# Designing a minibinder for an Rrf2 family regulator

The target is a bacterial Rrf2 family transcriptional regulator.

Target sequence: MRYTTRTEYGIICMMAMASKPEGALVTSKEIAARENYSVTYIEKILQALRAAHLVDAHHGNQGGYSLSRKPFEITVRQIIDALEGSTFDAFCEPEVREDIVCNHICLCGAKPVWKRTKELLDRFYDSITLETLAKSPAEAQSLIAHPNVILSPKGEESQRRDPSVAAATSG

Starting binder: GPPLGFSVAEYFAALLVHFFQSIIIDPYDDDDDEPPKPTPEQRRRRIERRVRFFLLFFEILLS

Computed backbone of the complex, before any changes:
Amino acid sequence: MRYTTRTEYGIICMMAMASKPEGALVTSKEIAARENYSVTYIEKILQALRAAHLVDAHHGNQGGYSLSRKPFEITVRQIIDALEGSTFDAFCEPEVREDIVCNHICLCGAKPVWKRTKELLDRFYDSITLETLAKSPAEAQSLIAHPNVILSPKGEESQRRDPSVAAATSG
Amino acid sequence: GPPLGFSVAEYFAALLVHFFQSIIIDPYDDDDDEPPKPTPEQRRRRIERRVRFFLLFFEILLS
């Protein structure tokens, strides 16, 4: 299963774009600032999402990224596939195909179980659309905003979120 | 009911598999393409965020 931290950052990027008014763009710097993370790493994620045709890049001073299709057409599985390449390829490494031990593992009875598990997870992640994530209650929006702070980057006025995820304590 | 022919029981089973793999087995999945290695604080926030995503997926089941 390849639901990873990289996948979650991809979902966060996509949710940030889905939460914007139609026509509004999101920059990699904006996302990186919200997450206190490397702009370079966020750009790598956005490039992978663009390569998978989930986002469009826009050039210029007011450039940025936007969704390539409606949020209801985008699923968590599509995001995982874009960032991880495959949800299931860790057990059969091509470079070891001449290794008898690896061939026995790939040909054993465990492969049908993994195939069914992958199918279940693919259906599960396909049932979760970006629209559902973006319309979720206040807890979903806390994933794309800083908790327990008056958000300085977006609005200099008061915007408070649940502190459960933030730095350990402000004290 | 789920529109994809996805029963409540199947959704819940998949959600448990997701929880087990993402929170129990592999909560720290560092990416080699991540230039600065994550600090312990960033790793804690990743786990907390992962729990929040799990709860969000669970809320979808309840809706």

All structures and binding effects here come from computation rather than measurement.

## The binder's helices and their flanking loops

What happens when the starting binder takes F to L at position 6, E to V at position 34 and L to F at position 56?

Prediction: Binding weakens sharply, and no reliable complex emerges. Originally, F6 lies against target L120, R123, F124 and S127, E34 hydrogen-bonds to target Y37, and L56 touches target S136 and A140. A lost ring, a lost hydrogen bond or added bulk could each be responsible.

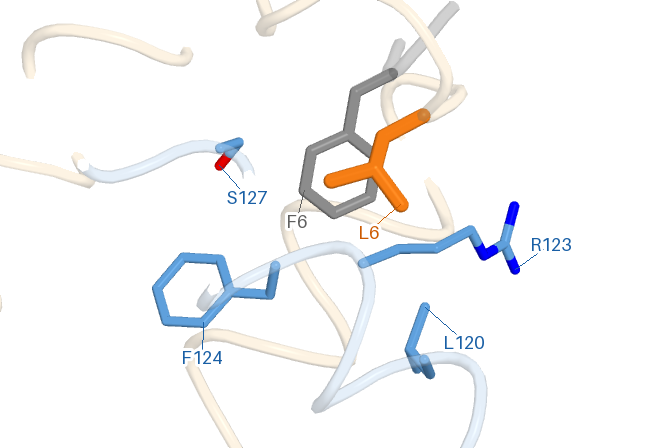
Position 6, F to L, near target L120, R123 and F124, with the old side chain gray, the new one orange and target residues blue. Here and below, any dashes link polar atoms that lie close in one sampled model; the discussion ignores those that don't recur across predictions.

How does helix 1 respond to E to D at position 10 with L to E at position 15?

Prediction: The effect is strongly negative, leaving no dependable pose. E10 forms a salt bridge with target R123, and L15 rests on target F124. Aspartate keeps its charge, whereas glutamate at 15 brings one to a greasy surface, making it the likelier culprit.

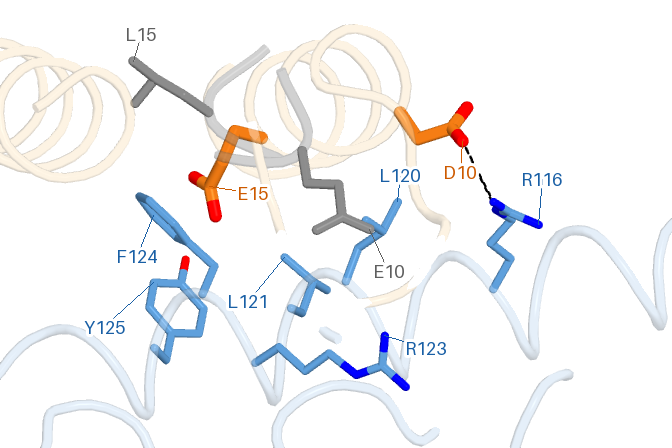
L to E at position 15 and E to D at position 10, near target R123 and F124.

What follows from H to W at position 18 in helix 1 and R to I at position 45 in helix 2?

Prediction: Affinity falls. H18 touches target Y3 and F124 and hydrogen-bonds to Y125. Tryptophan contacts target M1, Y3, L121 and Y125 but loses that bond, and the binder shifts. Position 45 only grazes the target either way, so the larger ring is the more probable cause.

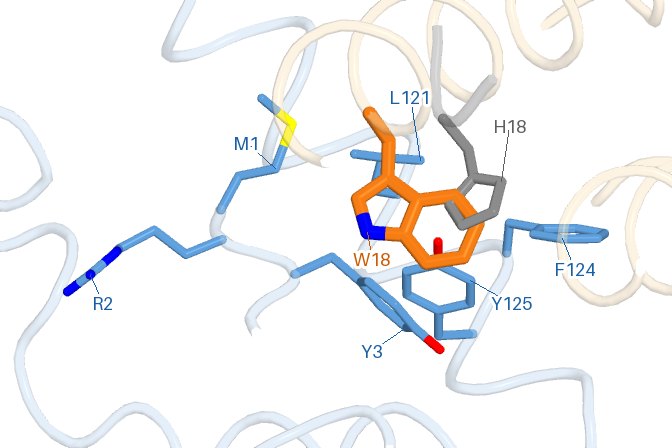
Position 18, H to W, among target Y3, F124 and Y125.

What is the effect of Q to F at position 21, E to Y at position 34 and R to Y at position 50?

Prediction: The complex is greatly destabilized, with no trustworthy pose. Q21 touches target M1, E34 bonds to target Y37, and helix 2's R50 engages target T5 and E8. Tyrosine cannot reproduce the salt bridge to E8, though any of these substitutions may contribute.

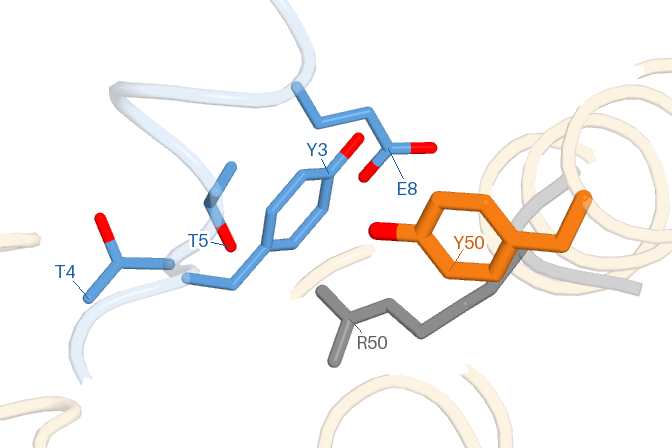
Position 50, R to Y, beside target T5 and E8.

## The end of helix 1 and the acidic loop

Does D to E at position 26, late in helix 1, matter?

Prediction: Affinity is lower. Neither side chain holds a steady target contact, yet the binder moves, and its F6 leaves target L120 and S127. Local contacts do not explain this.

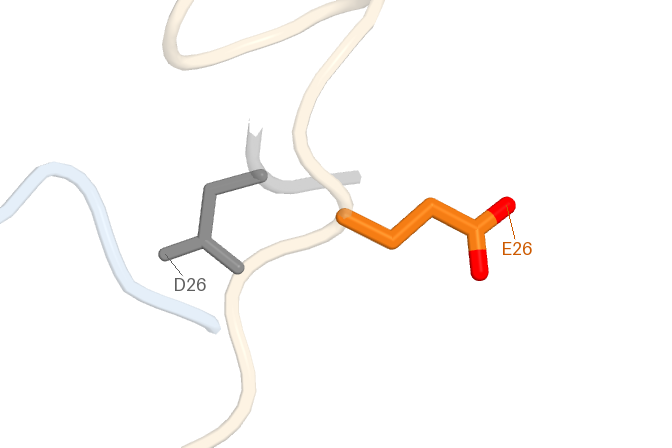
The binder's D to E substitution at position 26.

What does D to G at position 29 do in the loop?

Prediction: It weakens binding. D29 sits against target T4 and T5, hydrogen-bonding to the latter's side chain and backbone. Glycine retains only a backbone bond to T5, and probably loosens the loop too.

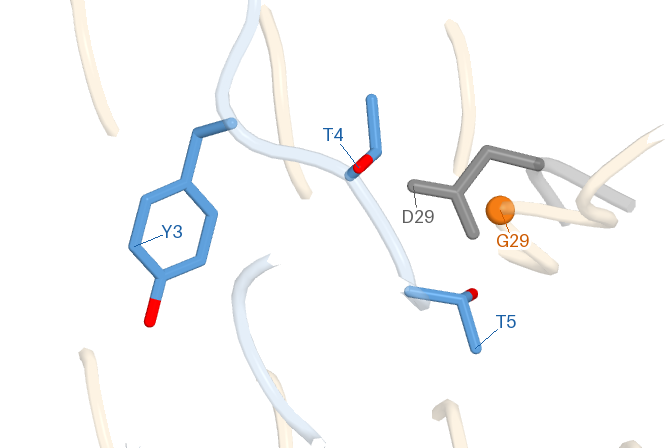
Position 29, D to G, near target T4 and T5.

## Aromatic side chains and loop charges

How does F to L at position 53, in helix 2, fare?

Prediction: The effect is negative. F53 nestles against target E8, I11 and I12, while leucine touches Y3 instead. Binder F57 also loses target Y3 and L133. The broad ring seems to fill this space better and support its neighbor.

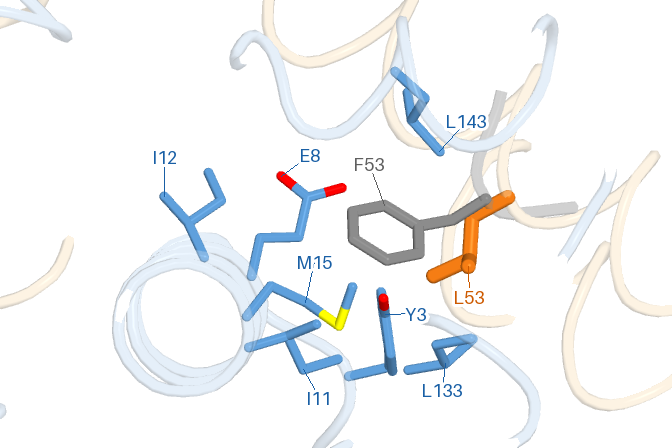
Position 53, F to L, among target Y3, E8, I11 and I12.

What comes of D to V at position 31, D to Y at position 33 and R to Y at position 52?

Prediction: Together they destabilize the complex. The loop loses D31's hydrogen bond to target Y41 and D33's salt bridge to target R6. Y52 trades a bond to target S142 for one to the S136 backbone and touches A140 and L143. The pose shifts, and these gains apparently fail to offset the losses.

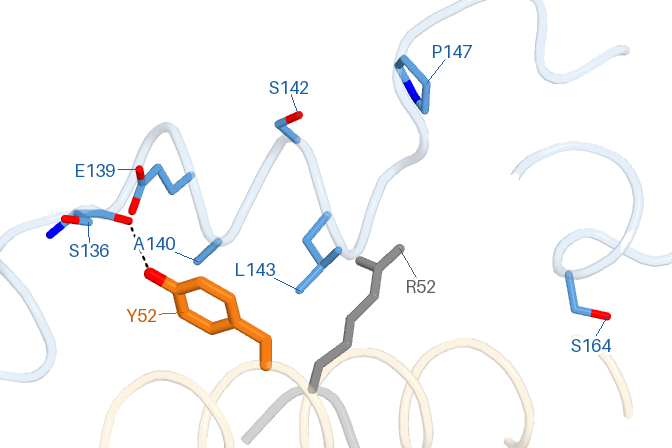
Position 52, R to Y, near target S136, A140, S142 and L143.

What about H to L at position 18 alone?

Prediction: Affinity falls steeply, and no convincing pose remains. Leucine is hydrophobic but can neither bond to target Y125 nor lay a flat ring against Y3 and F124. Alongside the tryptophan result, this suggests a need for a compact, polar ring.

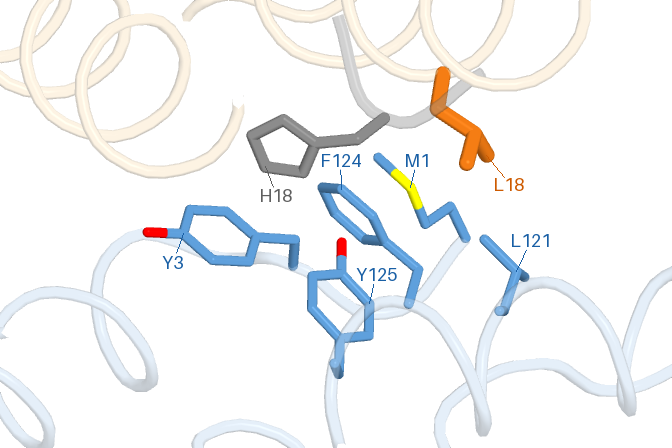
Position 18, H to L, near target Y3, F124 and Y125.

What results from A to V at position 14, L to D at position 15 and F to W at position 57?

Prediction: Binding is far weaker, with no settled arrangement. A14, L15 and F57 all converge on target F124. Larger side chains may crowd it, while aspartate again puts an acid on a nonpolar surface. Their effects cannot be separated.

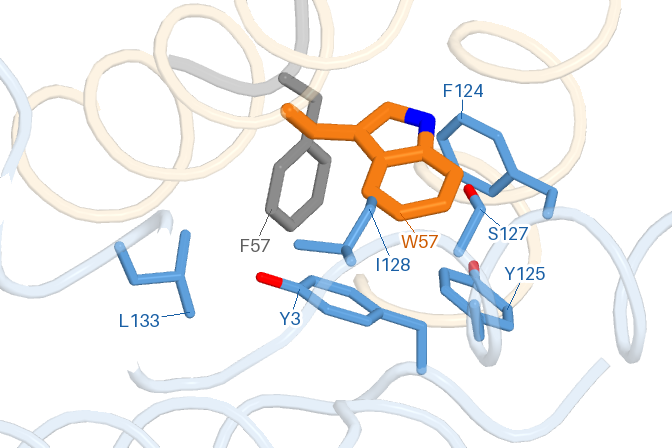
Position 57, F to W, overlaid on the earlier design's pose near target Y3, F124 and I128.

How do D to R at position 31, E to D at position 34 and R to P at position 49 affect the complex?

Prediction: They destabilize it severely, leaving the pose uncertain. D31 and E34 bond to target Y41 and Y37 respectively, and R49 pairs with target E35. Charge reversal, shorter reach or a proline disrupting helix 2 could each explain this.

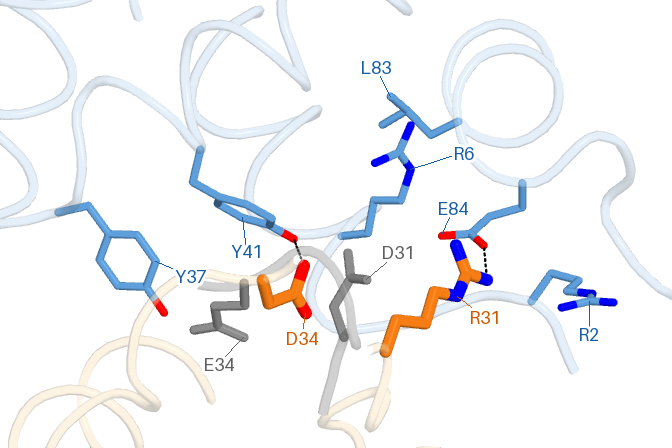
D to R at position 31 and E to D at position 34, near target R6, Y37 and Y41.

## The rim of the interface

What happens with Q to W at position 21 in helix 1 and P to E at position 36 in the loop?

Prediction: Affinity rises, and this design replaces the starting binder as the current lead. Tryptophan touches target M1 as glutamine does, perhaps covering more of the methionine. Position 36 has no lasting contact either way. The contacts do not reveal which substitution helps.

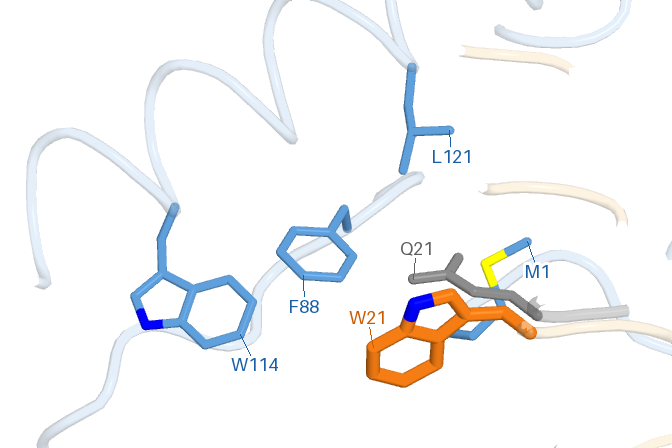
Position 21, Q to W, near target M1, W114 and L121.

How does the current lead respond to E to A at position 10, Y to H at position 11 and I to V at position 60?

Prediction: Binding weakens, so all are dropped. Alanine gives up the salt bridge to target R123. H11 still touches target F124 and adds L120, while V60 keeps target I128 and T132. The lost charge or smaller side chains may be responsible.

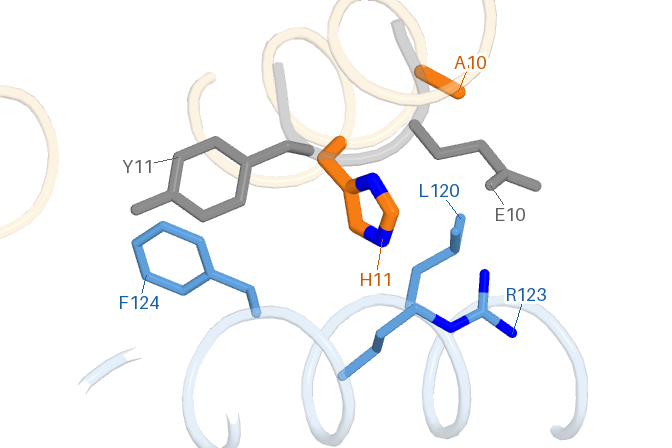
Y to H at position 11 and E to A at position 10, with the old binder overlaid on the new pose near target L120, R123 and F124.

What is the outcome of Y to K at position 11 with R to F at position 49?

Prediction: Affinity is essentially unchanged, and the current lead stays. K11 largely withdraws from target F124. F49 loses the salt bridge to target E35 but lies against I12, E35 and L143. Nonpolar contact may compensate for the lost charge pairing.

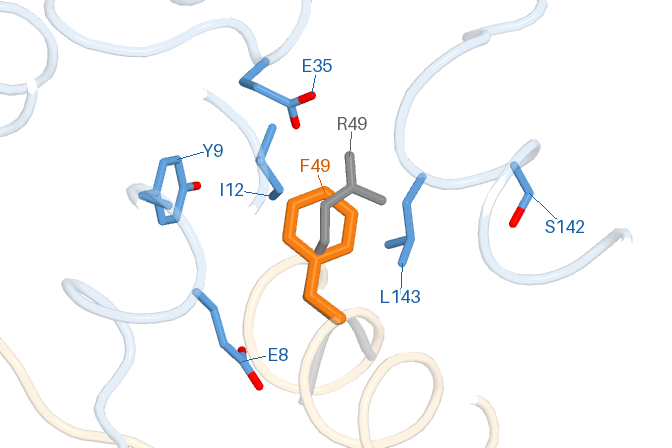
Position 49, R to F, near target I12, E35 and L143.

What follows from A to P at position 13, D to E at position 26 and L to R at position 56?

Prediction: The effect is positive, making this the current lead. L56 touches target L133 and A140, whereas arginine contacts L133 and L143 and hydrogen-bonds to the T132 and L133 backbone. Its long stem and polar tip plausibly suit this rim. P13 and E26 make little or no contact, and E26 alone was unfavorable earlier, but no design isolates R56.

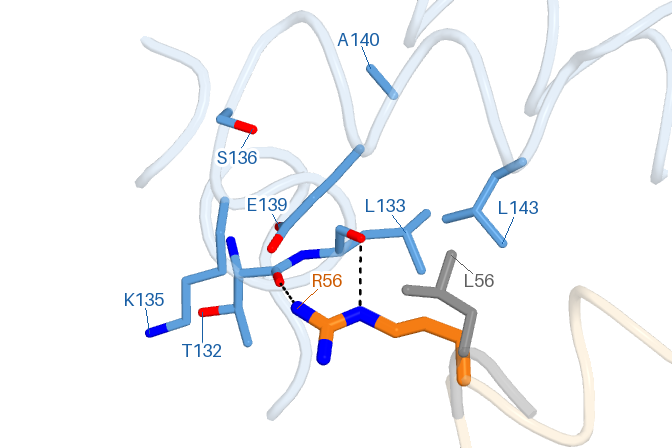
Position 56, L to R, near target T132, L133 and L143.

What does P to L at position 27, at the end of helix 1, do?

Prediction: It strengthens binding and is carried forward. Neither residue steadily touches the target, but the neighbors rearrange. Binder I25 meets target R2, E26 bonds to target T5, and D29 leaves T4 and T5 for a salt bridge with R2. Removing proline may free the backbone to settle differently.

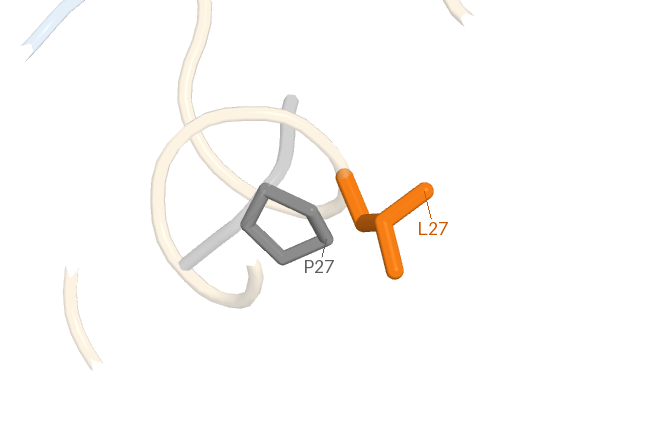
The binder's P to L substitution at position 27.

How does E to D at position 10 fare alone in the current lead?

Prediction: Affinity holds about level, and E10 is retained. Both acids pair with target R116 and touch L120. Although the background differs, this supports suspecting position 15 in the earlier paired substitution.

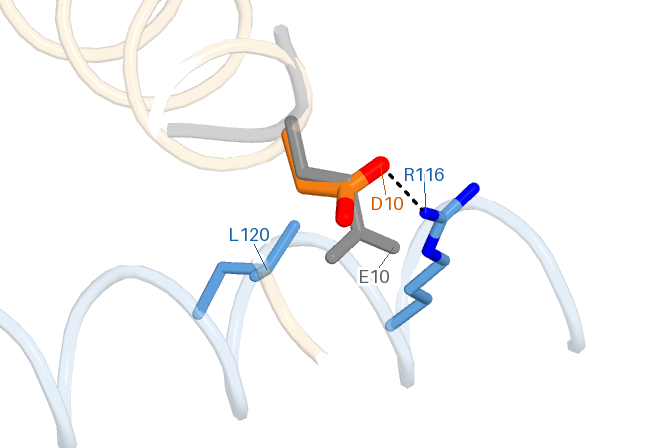
Position 10, E to D, beside target R116 and L120.

## The whole interface

The best design carries P13, W21, E26, L27, E36 and R56. Its predicted affinity is far higher than the starting binder's, and its interface is modelled with confidence.

Final binder: GPPLGFSVAEYFPALLVHFFWSIIIELYDDDDDEPEKPTPEQRRRRIERRVRFFLRFFEILLS

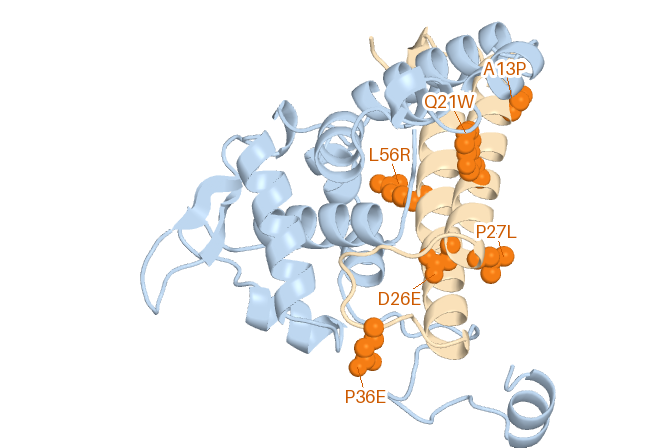
The final complex, with the target pale blue, the binder pale orange and side chains that differ from the start as orange spheres.

The predictions favor a largely nonpolar core. Binder A14, L15 and F57 cover the target surface around L120, L121, F124 and Y125, while F53 covers target I11 and I12. The clearest preferences are phenylalanine at 53 and histidine at 18, which bonds to target Y125.

Around that core, they favor complementary charges and hydrogen bonds: either acid at 10 for target R116, an acidic loop at 29, 31, 33 and 34 facing target R2, R6, Y37, Y41 and K44, and arginines at 50 and 56 for target E8 and E139. Apart from positions 10 and 29, that evidence comes from combined substitutions. Positions 11 and 49 appear more tolerant, and leucine beats proline at 27 without touching the target.

The predictions argue against leucine at 18 or 53 and glycine at 29 and, less directly, against acids at 15, tryptophan at 18, proline at 49 and stripping the loop of its negative charge.